The binder covers a patch on a thioredoxin family protein from Bacteroidota where a helix lies beside an exposed strand. A short binder strand pairs with that strand, while the binder's two helices rest against the target's helix. All structures and binding effects described here are computed predictions, and none has been measured.

The target sequence is: MQKLFFVLFLSFSSVCMHSQGSLEWHTNLTQAAQISMEQKKPLLMFFTGSDWCGWCIRLQKEVFKTDSFYTWANENVILVELDYPRRTPQDEKIKAQNEQIQQMFQIRGYPTVWFVNPEKTPQDKINLSGLGSIGYEAGGSEKWIESANAIIKKVK

The starting binder is: GESDERIQVFLLDADEFLRLKAELFRRAGAKSPEEQERVTRQFLNAYFRFQQQFFRFLRRFRRRRQ

This is the structural model for those sequences.
């Protein structure tokens, strides 16, 4: 009994630690879309400039790097980073992917966050349906999350 | 109205898009980075507009169902 209780305690602790390990920001949109469809969670598409965008850094600090966002995001969305660096080298396939999506979503400013439902077509292509977008919002992570929920939870 | 329209796009596979860009550059004689960016932007704008007309057609078709 004591040895079995010890084993169960250690296993539970390991699971909890893995659950708190990290938020996964995908850079491959096709893979993220597959996970989104499998888990039935919309994409959160973060359009950013990692080496030049000051307002993007503020959004990350004030929202994306908070405990409340960590908990909310793990339950509600699949996170995708769409980066547009000016001085940092980028993988050619990721660059081409991001170029396409920036133009198709008509991105005019940074940060922009799009909430998107992917679905697979009969031709094994991916259709992306935009649910709505948010930029930077002051007032902290809880306020930003309320705006995000208003977008993703109105789709019923 | 326009407020009822959502962005809907078909995602191009990255390898397919890279091959398409190479063909576009060849046909346009686009050799400089600036010309290649212009040709790419023109294609993506046309592709986006074509897709939006397709989705508008589907929405009208769905509404006419009943």
């Amino acid at each position: 009994m004591q040895k079995l209780f010890f084993v169960l305690f250690l296993s539970f602790s390991s699971v909890c630690m893995h659950s708190q390990g990290s938020l996964e920001w995908h850079t491959n949109l096709t893979q993220a879309a597959q996970i989104s469809m499998e888990q039935k969670k919309p994409l959160l598409m973060f359009f950013t400039g990692s080496d030049w965008c000051g307002w993007c850094i503020r959004l990350q600090k004030e929202v994306f790097k908070t405990d409340s966002f960590y908990t909310w995001a793990n339950e509600n969305v699949i996170l995708v980073e769409l980066d547009y660096p000016r001085r940092t080298p980028q993988d050619e396939k990721i660059k081409a992917q991001n170029e396409q999506i920036q133009q198709m979503f008509q991105i005019r400013g940074y940060p922009t966050v799009w909430f998107v439902n992917p679905e697979k077509t009969p031709q094994d292509k991916i259709n992306l349906s935009g649910l709505g977008s948010i930029g930077y919002e002051a007032g902290g992570s809880e306020k930003w999350i309320e705006s995000a929920n208003a977008i993703i939870k109105k789709v019923k | 109205g326009e407020s009822d329209e959502r962005i809907q796009v078909f995602l191009l596979d990255a390898d397919e898009f890279l091959r398409l860009k190479a063909e576009l550059f060849r046909r346009a004689g686009a050799k400089s980075p600036e010309e290649q960016e212009r040709v790419t932007r023109q294609f993506l704008n046309a592709y986006f507009r074509f897709q939006q007309q397709f989705f508008r057609f589907l929405r009208r078709f769905r509404r006419r169902r009943q």

Every substitution is in the binder, and each candidate is built from, and compared with, the best design so far.

Q: Is the I7P+K21T candidate predicted to be worse at binding the target than the starting design?

A: Yes, it is worse. In the loop before the binder's strand, proline keeps isoleucine's contacts with target F105 and W114 and its backbone hydrogen bond to target G130. In the first helix, however, threonine cannot replace the salt bridge from K21 to target E99, and binder F55 also leaves target N127. The lost charge pair is a plausible cause, though proline may contribute.

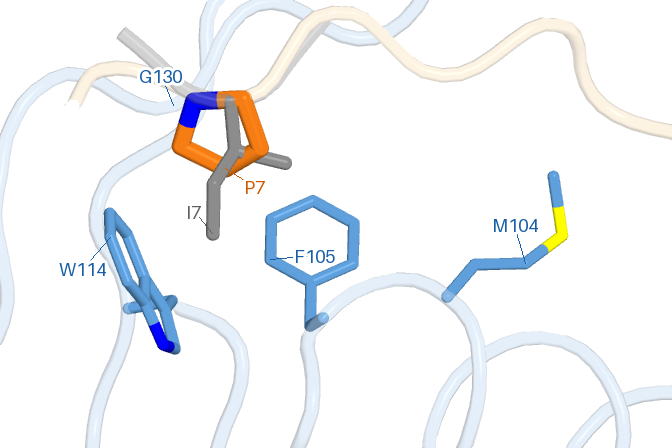
I7P beside target M104, F105, W114 and G130, with the old side chain gray, the new one orange and target residues blue. Here and below, any dashes link polar atoms that lie close in one sampled model; the text counts only contacts that most of the models share.

Q: Is R6P+V9I expected to bind the target less or more avidly?

A: About equally avidly, so neither substitution is kept. Loop residue R6 only grazes target G130 and L131, and proline makes no lasting contact. On the strand, isoleucine preserves valine's hydrophobic contacts with target M104, F105 and L128, and the backbone bond to L128.

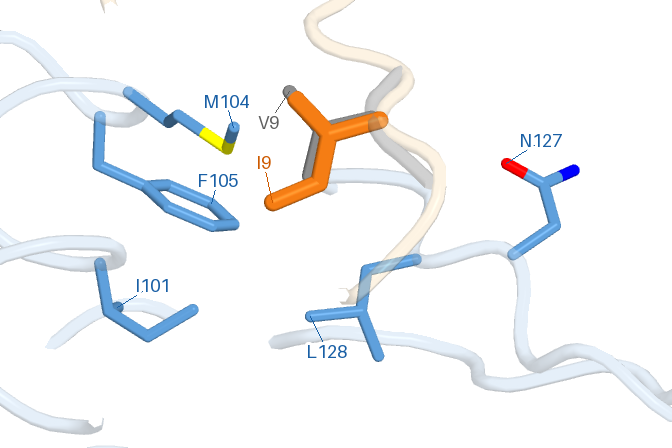
V9I among target I101, M104, F105, N127 and L128.

Q: Is R6A+V9R predicted to be deleterious to binding?

A: Yes, severely, and no reliable bound structure emerges. Since R6 could just be replaced without apparent cost, suspicion falls on V9R. It puts a long, charged side chain where valine met the nonpolar target residues M104, F105 and L128.

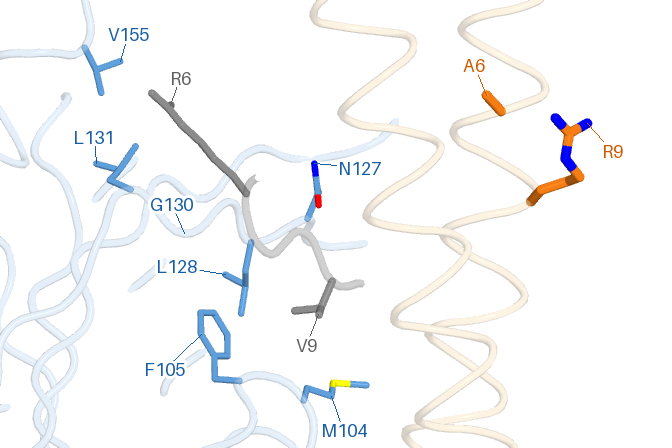
V9R and R6A laid onto the earlier design's pose, near target M104, F105, L128 and G130.

Q: Does A14E+L18Q leave predicted binding intact?

A: No, it impairs binding, and the binder's placement becomes uncertain. In the first helix, A14 lay against target K93, and L18 against target E92 and A96. Glutamate might seem a good partner for lysine, but these small or nonpolar residues may serve the close fit between helices better than polar ones.

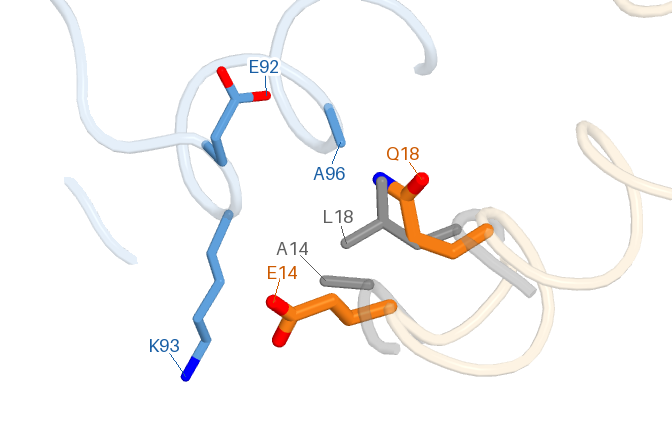
L18Q and A14E beside target E92, K93 and A96.

Q: Does V9Y+Y47F do anything to modelled binding?

A: Yes, it weakens it. Y9 keeps the backbone bond to target L128, but its side chain reaches only target M104, abandoning F105 and L128. In the second helix, F47 loses the contact tyrosine had with M104. Binder F48 shifts from target Q106 toward Q100 and Q103, and binder Q8 loses its hydrogen bond to target S129. The ring at position 9 may be too bulky to settle where valine did.

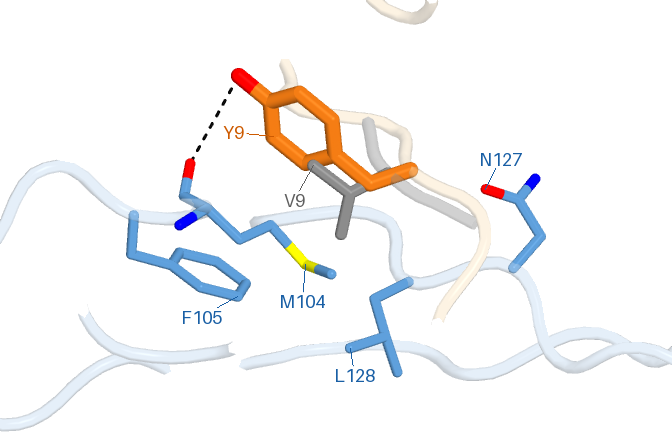
V9Y beside target M104, F105, N127 and L128.

Q: Is the I7L+F50E candidate predicted to bind worse than the best design so far?

A: No, it is better, and both substitutions are carried forward. Leucine keeps isoleucine's contacts with target F105 and W114 and the backbone bond to target G130. Position 50, in the second helix, has no steady contact before or after. The contacts do not explain the gain, which could reflect leucine's shape or an indirect effect of glutamate.

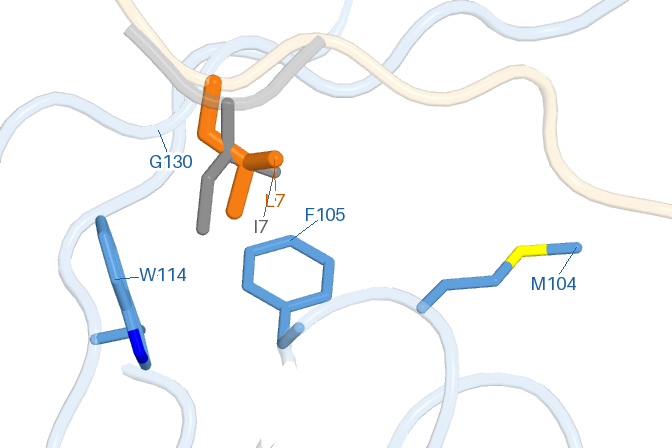
I7L beside target M104, F105, W114 and G130.

Q: Should V9I+F10Q bind less or more avidly, according to the prediction?

A: About equally avidly, and the candidate is set aside. I9 retains target M104, F105 and the backbone bond to L128, though it loses side-chain contact with L128. Next along the strand, F10 lay against target T121 and N127, whereas glutamine touches target K125 and hydrogen-bonds to N127. This polar spot seems to accept either kind of contact.

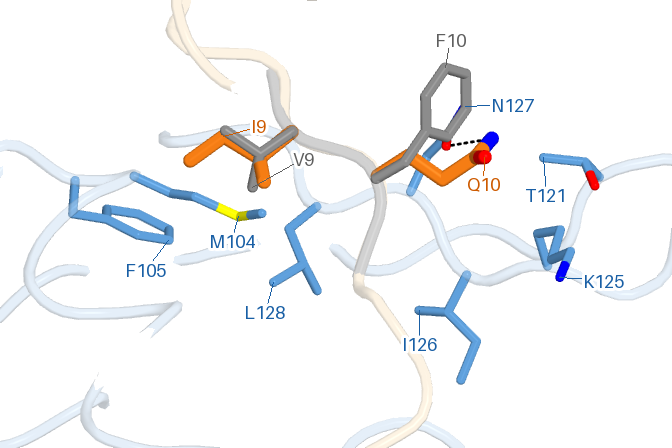
V9I and F10Q with target M104, F105, T121, K125, N127 and L128.

Q: Is D15W+F17Q+F48D deleterious to computed binding?

A: Yes, strongly, leaving no dependable model of the complex. D15 formed a salt bridge with target K93, F17 covered target A96 and Q100, and F48 rested on target M104 and Q106. The candidate removes a charge pair and makes aromatic positions in both helices polar. Any of these could be costly.

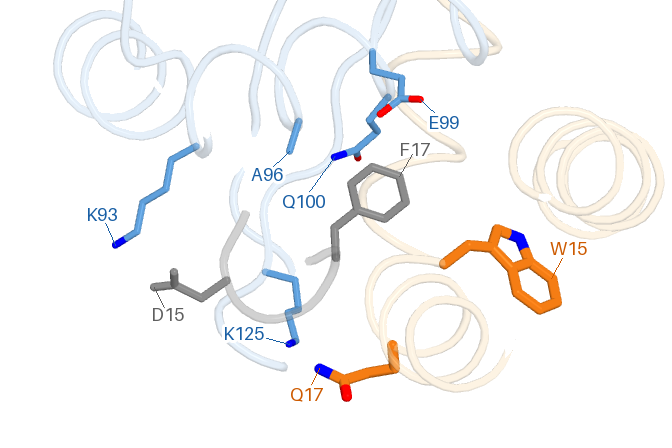
D15W and F17Q laid onto the earlier design's pose, near target K93, A96, E99 and Q100.

Q: Is L18N+Y47V+F48S expected to leave binding intact?

A: No, it impairs binding greatly, and the binder cannot be placed with confidence. L18 spanned target E92, K93 and A96, while Y47 and F48 both touched target M104. Smaller or more polar replacements probably cover too little of the target helix, although their separate effects are unknown.

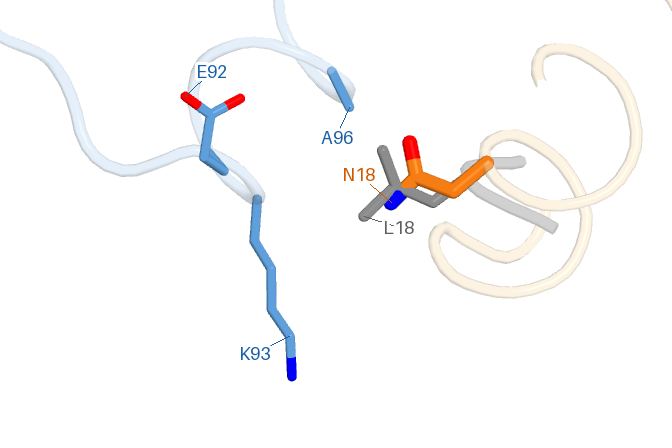
L18N beside target E92, K93 and A96.

Q: Does R6P+V9I+Y47L do anything to predicted binding?

A: Yes, it strengthens it, and this becomes the best design so far. P6 only brushes target G130, I9 keeps valine's partners, and L47 takes over tyrosine's contact with target M104. Because R6P+V9I was neutral earlier, Y47L is the likeliest contributor, perhaps because a compact aliphatic group fits methionine well. That earlier comparison lacked I7L+F50E, so the attribution is tentative.

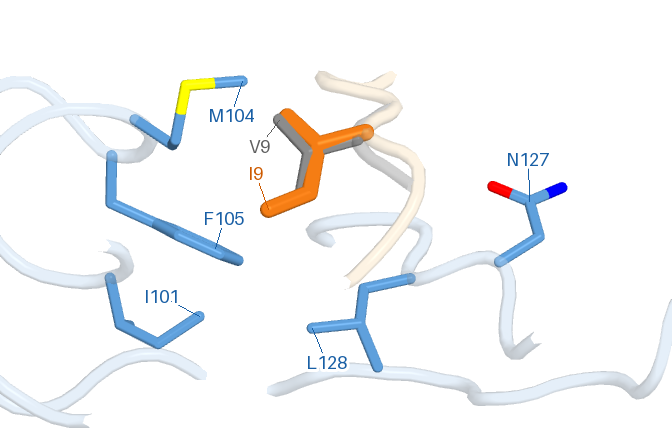
V9I with target I101, M104, F105, N127 and L128.

Q: Is the L7K+E16Q+L44A candidate expected to be worse at binding the target?

A: Yes, far worse, with no trustworthy bound arrangement. Lysine brings charge to where L7 met the aromatic rings of target F105 and W114. E16Q neutralizes the partner of target K125, and L44A shortens a second-helix side chain that reached target Q100 and Q103. Each is a credible source of the loss.

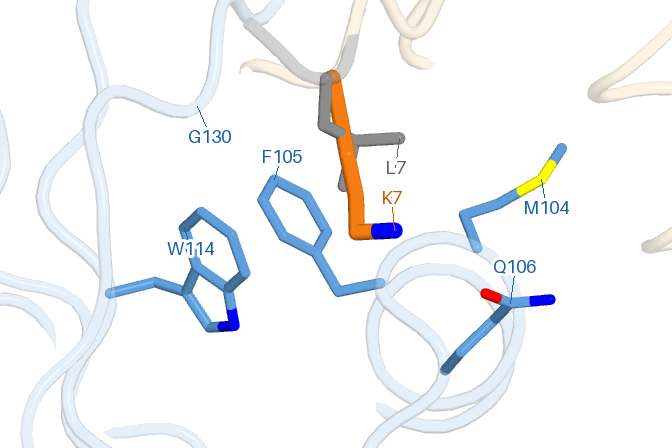
L7K near target M104, F105, Q106, W114 and G130.

Q: Is I9T+F17Y predicted to bind less or more avidly than the best design so far?

A: Much less avidly. Threonine touches only target M104, losing F105, L128 and the backbone bond to L128. Y17 keeps target A96 and Q100 and adds a hydrogen bond to target E99, but binder D15 and L18 lose close contact with target K93. A polar hydroxyl at position 9 probably suits its hydrophobic surroundings poorly, and the new bond does not rescue the candidate.

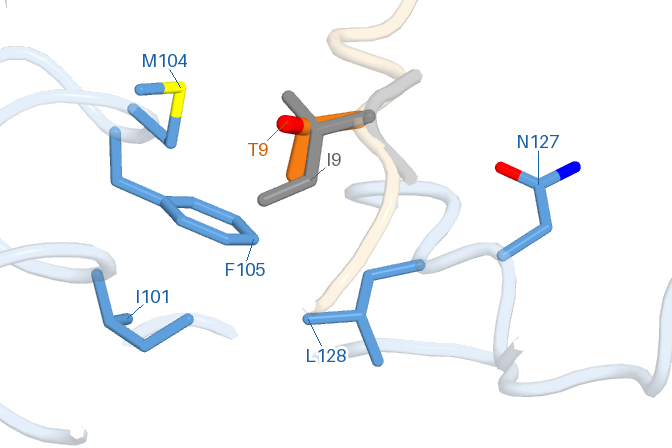
I9T among target I101, M104, F105, N127 and L128.

Q: Is I9V+L11V+L44F expected to be deleterious to binding?

A: Yes, highly deleterious. V9 loses side-chain contact with target L128. Just past the strand, V11 keeps its backbone bond to target I126 and still touches target I101 and L128, but lacks leucine's reach to target L29. F44 trades target Q100 for M104, while binder F48 loses M104 and binder D15 and L18 loosen from target K93. Valine served at position 9 before, so the shortened residue 11 and the bulkier residue 44 are stronger suspects.

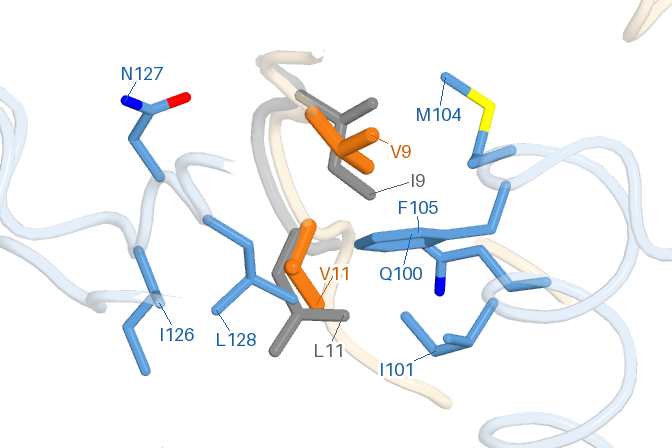
L11V and I9V with target I101, M104, F105, I126 and L128.

Q: Does L11K+L18A+F55M leave modelled binding intact?

A: No, it impairs binding severely, and no convincing complex is predicted. L11 sat among target L29, I101 and L128, a nonpolar setting likely to be hostile to lysine. Alanine also removes most of the side chain that spanned target E92, K93 and A96, and methionine replaces the ring lying on target N127, so the blame may be shared.

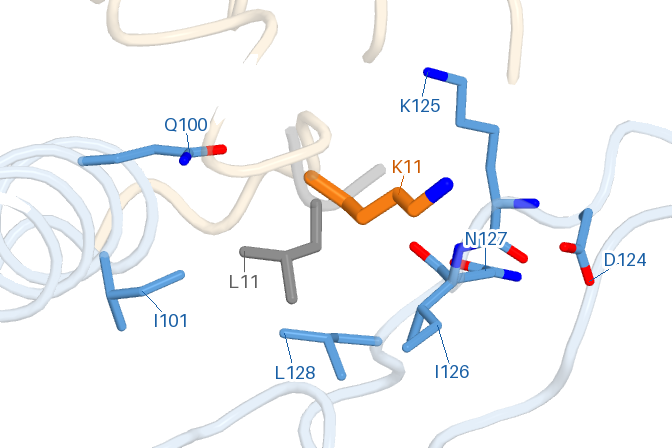
L11K laid onto the earlier design's pose, near target Q100, I101, I126 and L128.

Q: Does L47A+F48P do anything to binding in the prediction?

A: Yes, it weakens it greatly, leaving the binder's position unresolved. Both original side chains covered target M104, and F48 also reached target Q106. Besides shrinking that cover, the candidate puts proline inside the second helix, where its inability to donate a backbone hydrogen bond may distort the fold.

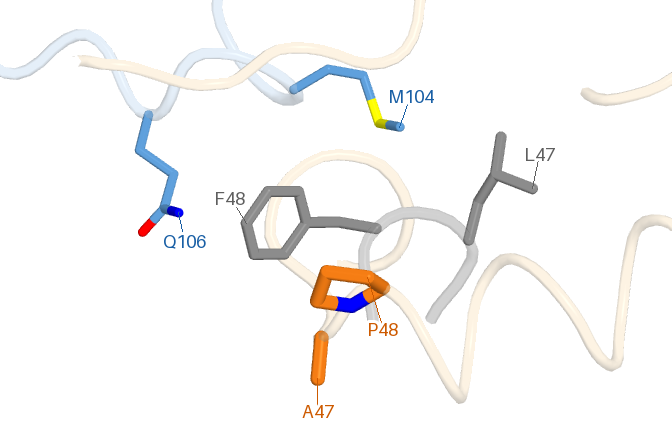
F48P and L47A laid onto the earlier design's pose, beside target M104 and Q106.

Q: Is the F10Q+F61A candidate predicted to be worse at binding?

A: No, it is better, and both substitutions are kept. Q10 again exchanges phenylalanine's contacts with target T121 and N127 for contact with target K125 and a hydrogen bond to N127. Position 61, in the second helix, makes no steady contact either way, and binder A14 leaves target K93. The hydrogen bond may help, but F10Q was part of a neutral candidate earlier, so F61A or the changed background may matter too.

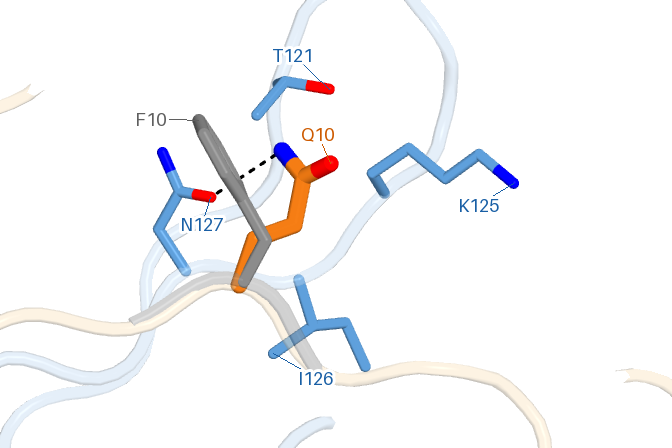
F10Q beside target T121, K125, I126 and N127.

Q: Is K21I+Q51R computed to bind less or more avidly?

A: Far less avidly, with no reliable pose to inspect. Isoleucine cannot form the salt bridge that K21 made with target E99, echoing the earlier candidate containing K21T. Yet Q51, in the second helix, only skimmed target M104, and a larger, charged arginine there could also interfere.

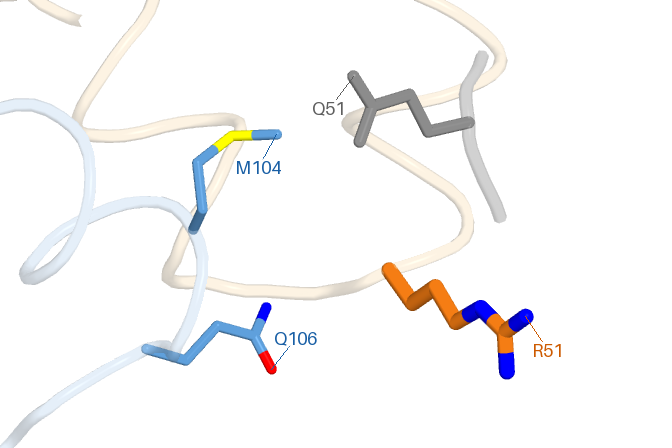
Q51R laid onto the earlier design's pose, near target M104 and Q106.

Q: Is L7F+L44M predicted to be deleterious to binding?

A: Yes, markedly. F7 keeps target F105, W114 and the backbone bond to G130, and now also presses against G130. M44 adds target M104 to leucine's Q100 and Q103. Along the first helix, binder A14 gains target K93 and F17 gains target E99, while D15 and L18 lose close contact with K93. The contacts do not readily explain so large a drop, though the new shapes may nudge the binder out of its best fit.

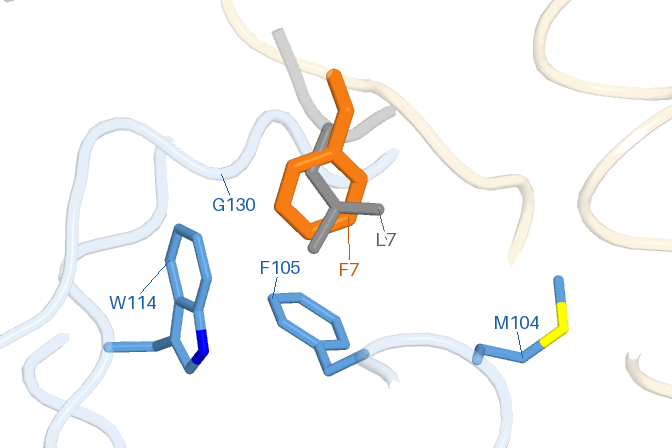
L7F beside target M104, F105, W114 and G130.

Q: Does Q10Y+L12H+F55L leave computed binding intact?

A: No, it impairs binding greatly. Tyrosine lies against target T121 and N127 but gives up glutamine's hydrogen bond and its contact with target K125. In the loop after the strand, H12 keeps leucine's contact and backbone bond with target Q100. L55 no longer reaches target N127, and binder I9 loses side-chain contact with target L128. A looser hold on the target strand may be responsible, but no substitution is isolated.

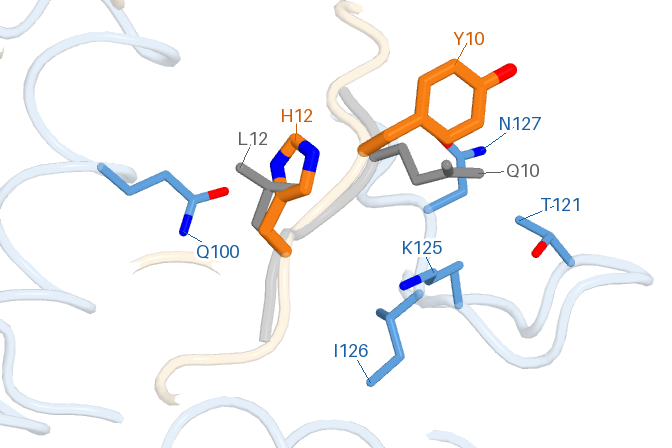
Q10Y and L12H with target Q100, T121, K125, I126 and N127.

The best design overall carries R6P+I7L+V9I+F10Q+Y47L+F50E+F61A. It is predicted to bind far better than the starting design, with a confidently modelled interface.

Its sequence is: GESDEPLQIQLLDADEFLRLKAELFRRAGAKSPEEQERVTRQFLNALFREQQQFFRFLRRARRRRQ

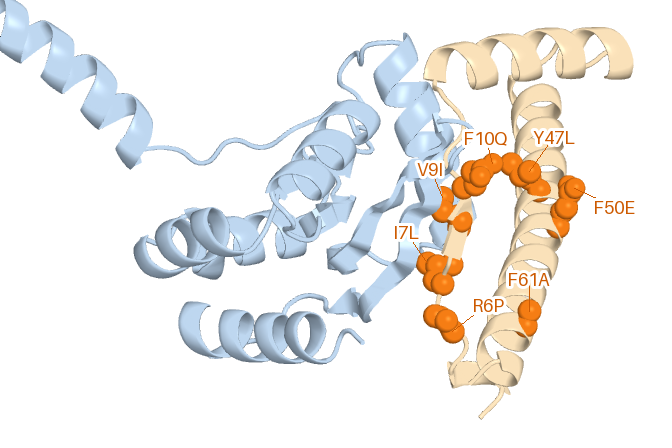
The whole final complex, with the target pale blue, the binder pale orange and side chains that differ from the start as orange spheres.

The predictions favor a binder whose positions 7, 9 and 11 form backbone hydrogen bonds with target G130, L128 and I126 and carry medium-sized aliphatic side chains. Leucine at 7 meets target F105 and W114, isoleucine or valine at 9 meets target M104, F105 and L128, and leucine at 11 reaches target L29 and I101. Between them, glutamines at 8 and 10 hydrogen-bond to target S129 and N127.

Along the target helix, the favored design uses binder F17 and L18 over target A96, L44 against target Q100 and Q103, and L47 and F48 over target M104. Salt bridges join binder D15, E16 and K21 to target K93, K125 and E99, respectively. Binder positions 6, 50 and 61 make little or no contact and accept quite different side chains.

Because substitutions came in groups, the warnings are inferences. The predictions argue against charge at binder positions 7, 9 and 11, aromatic bulk at 7, 9 and 44, a polar side chain at 9, small or polar replacements at 18 and 48, and loss of the lysine at 21. They favor a snug hydrophobic fit with matched charges around it, which added contacts alone do not guarantee.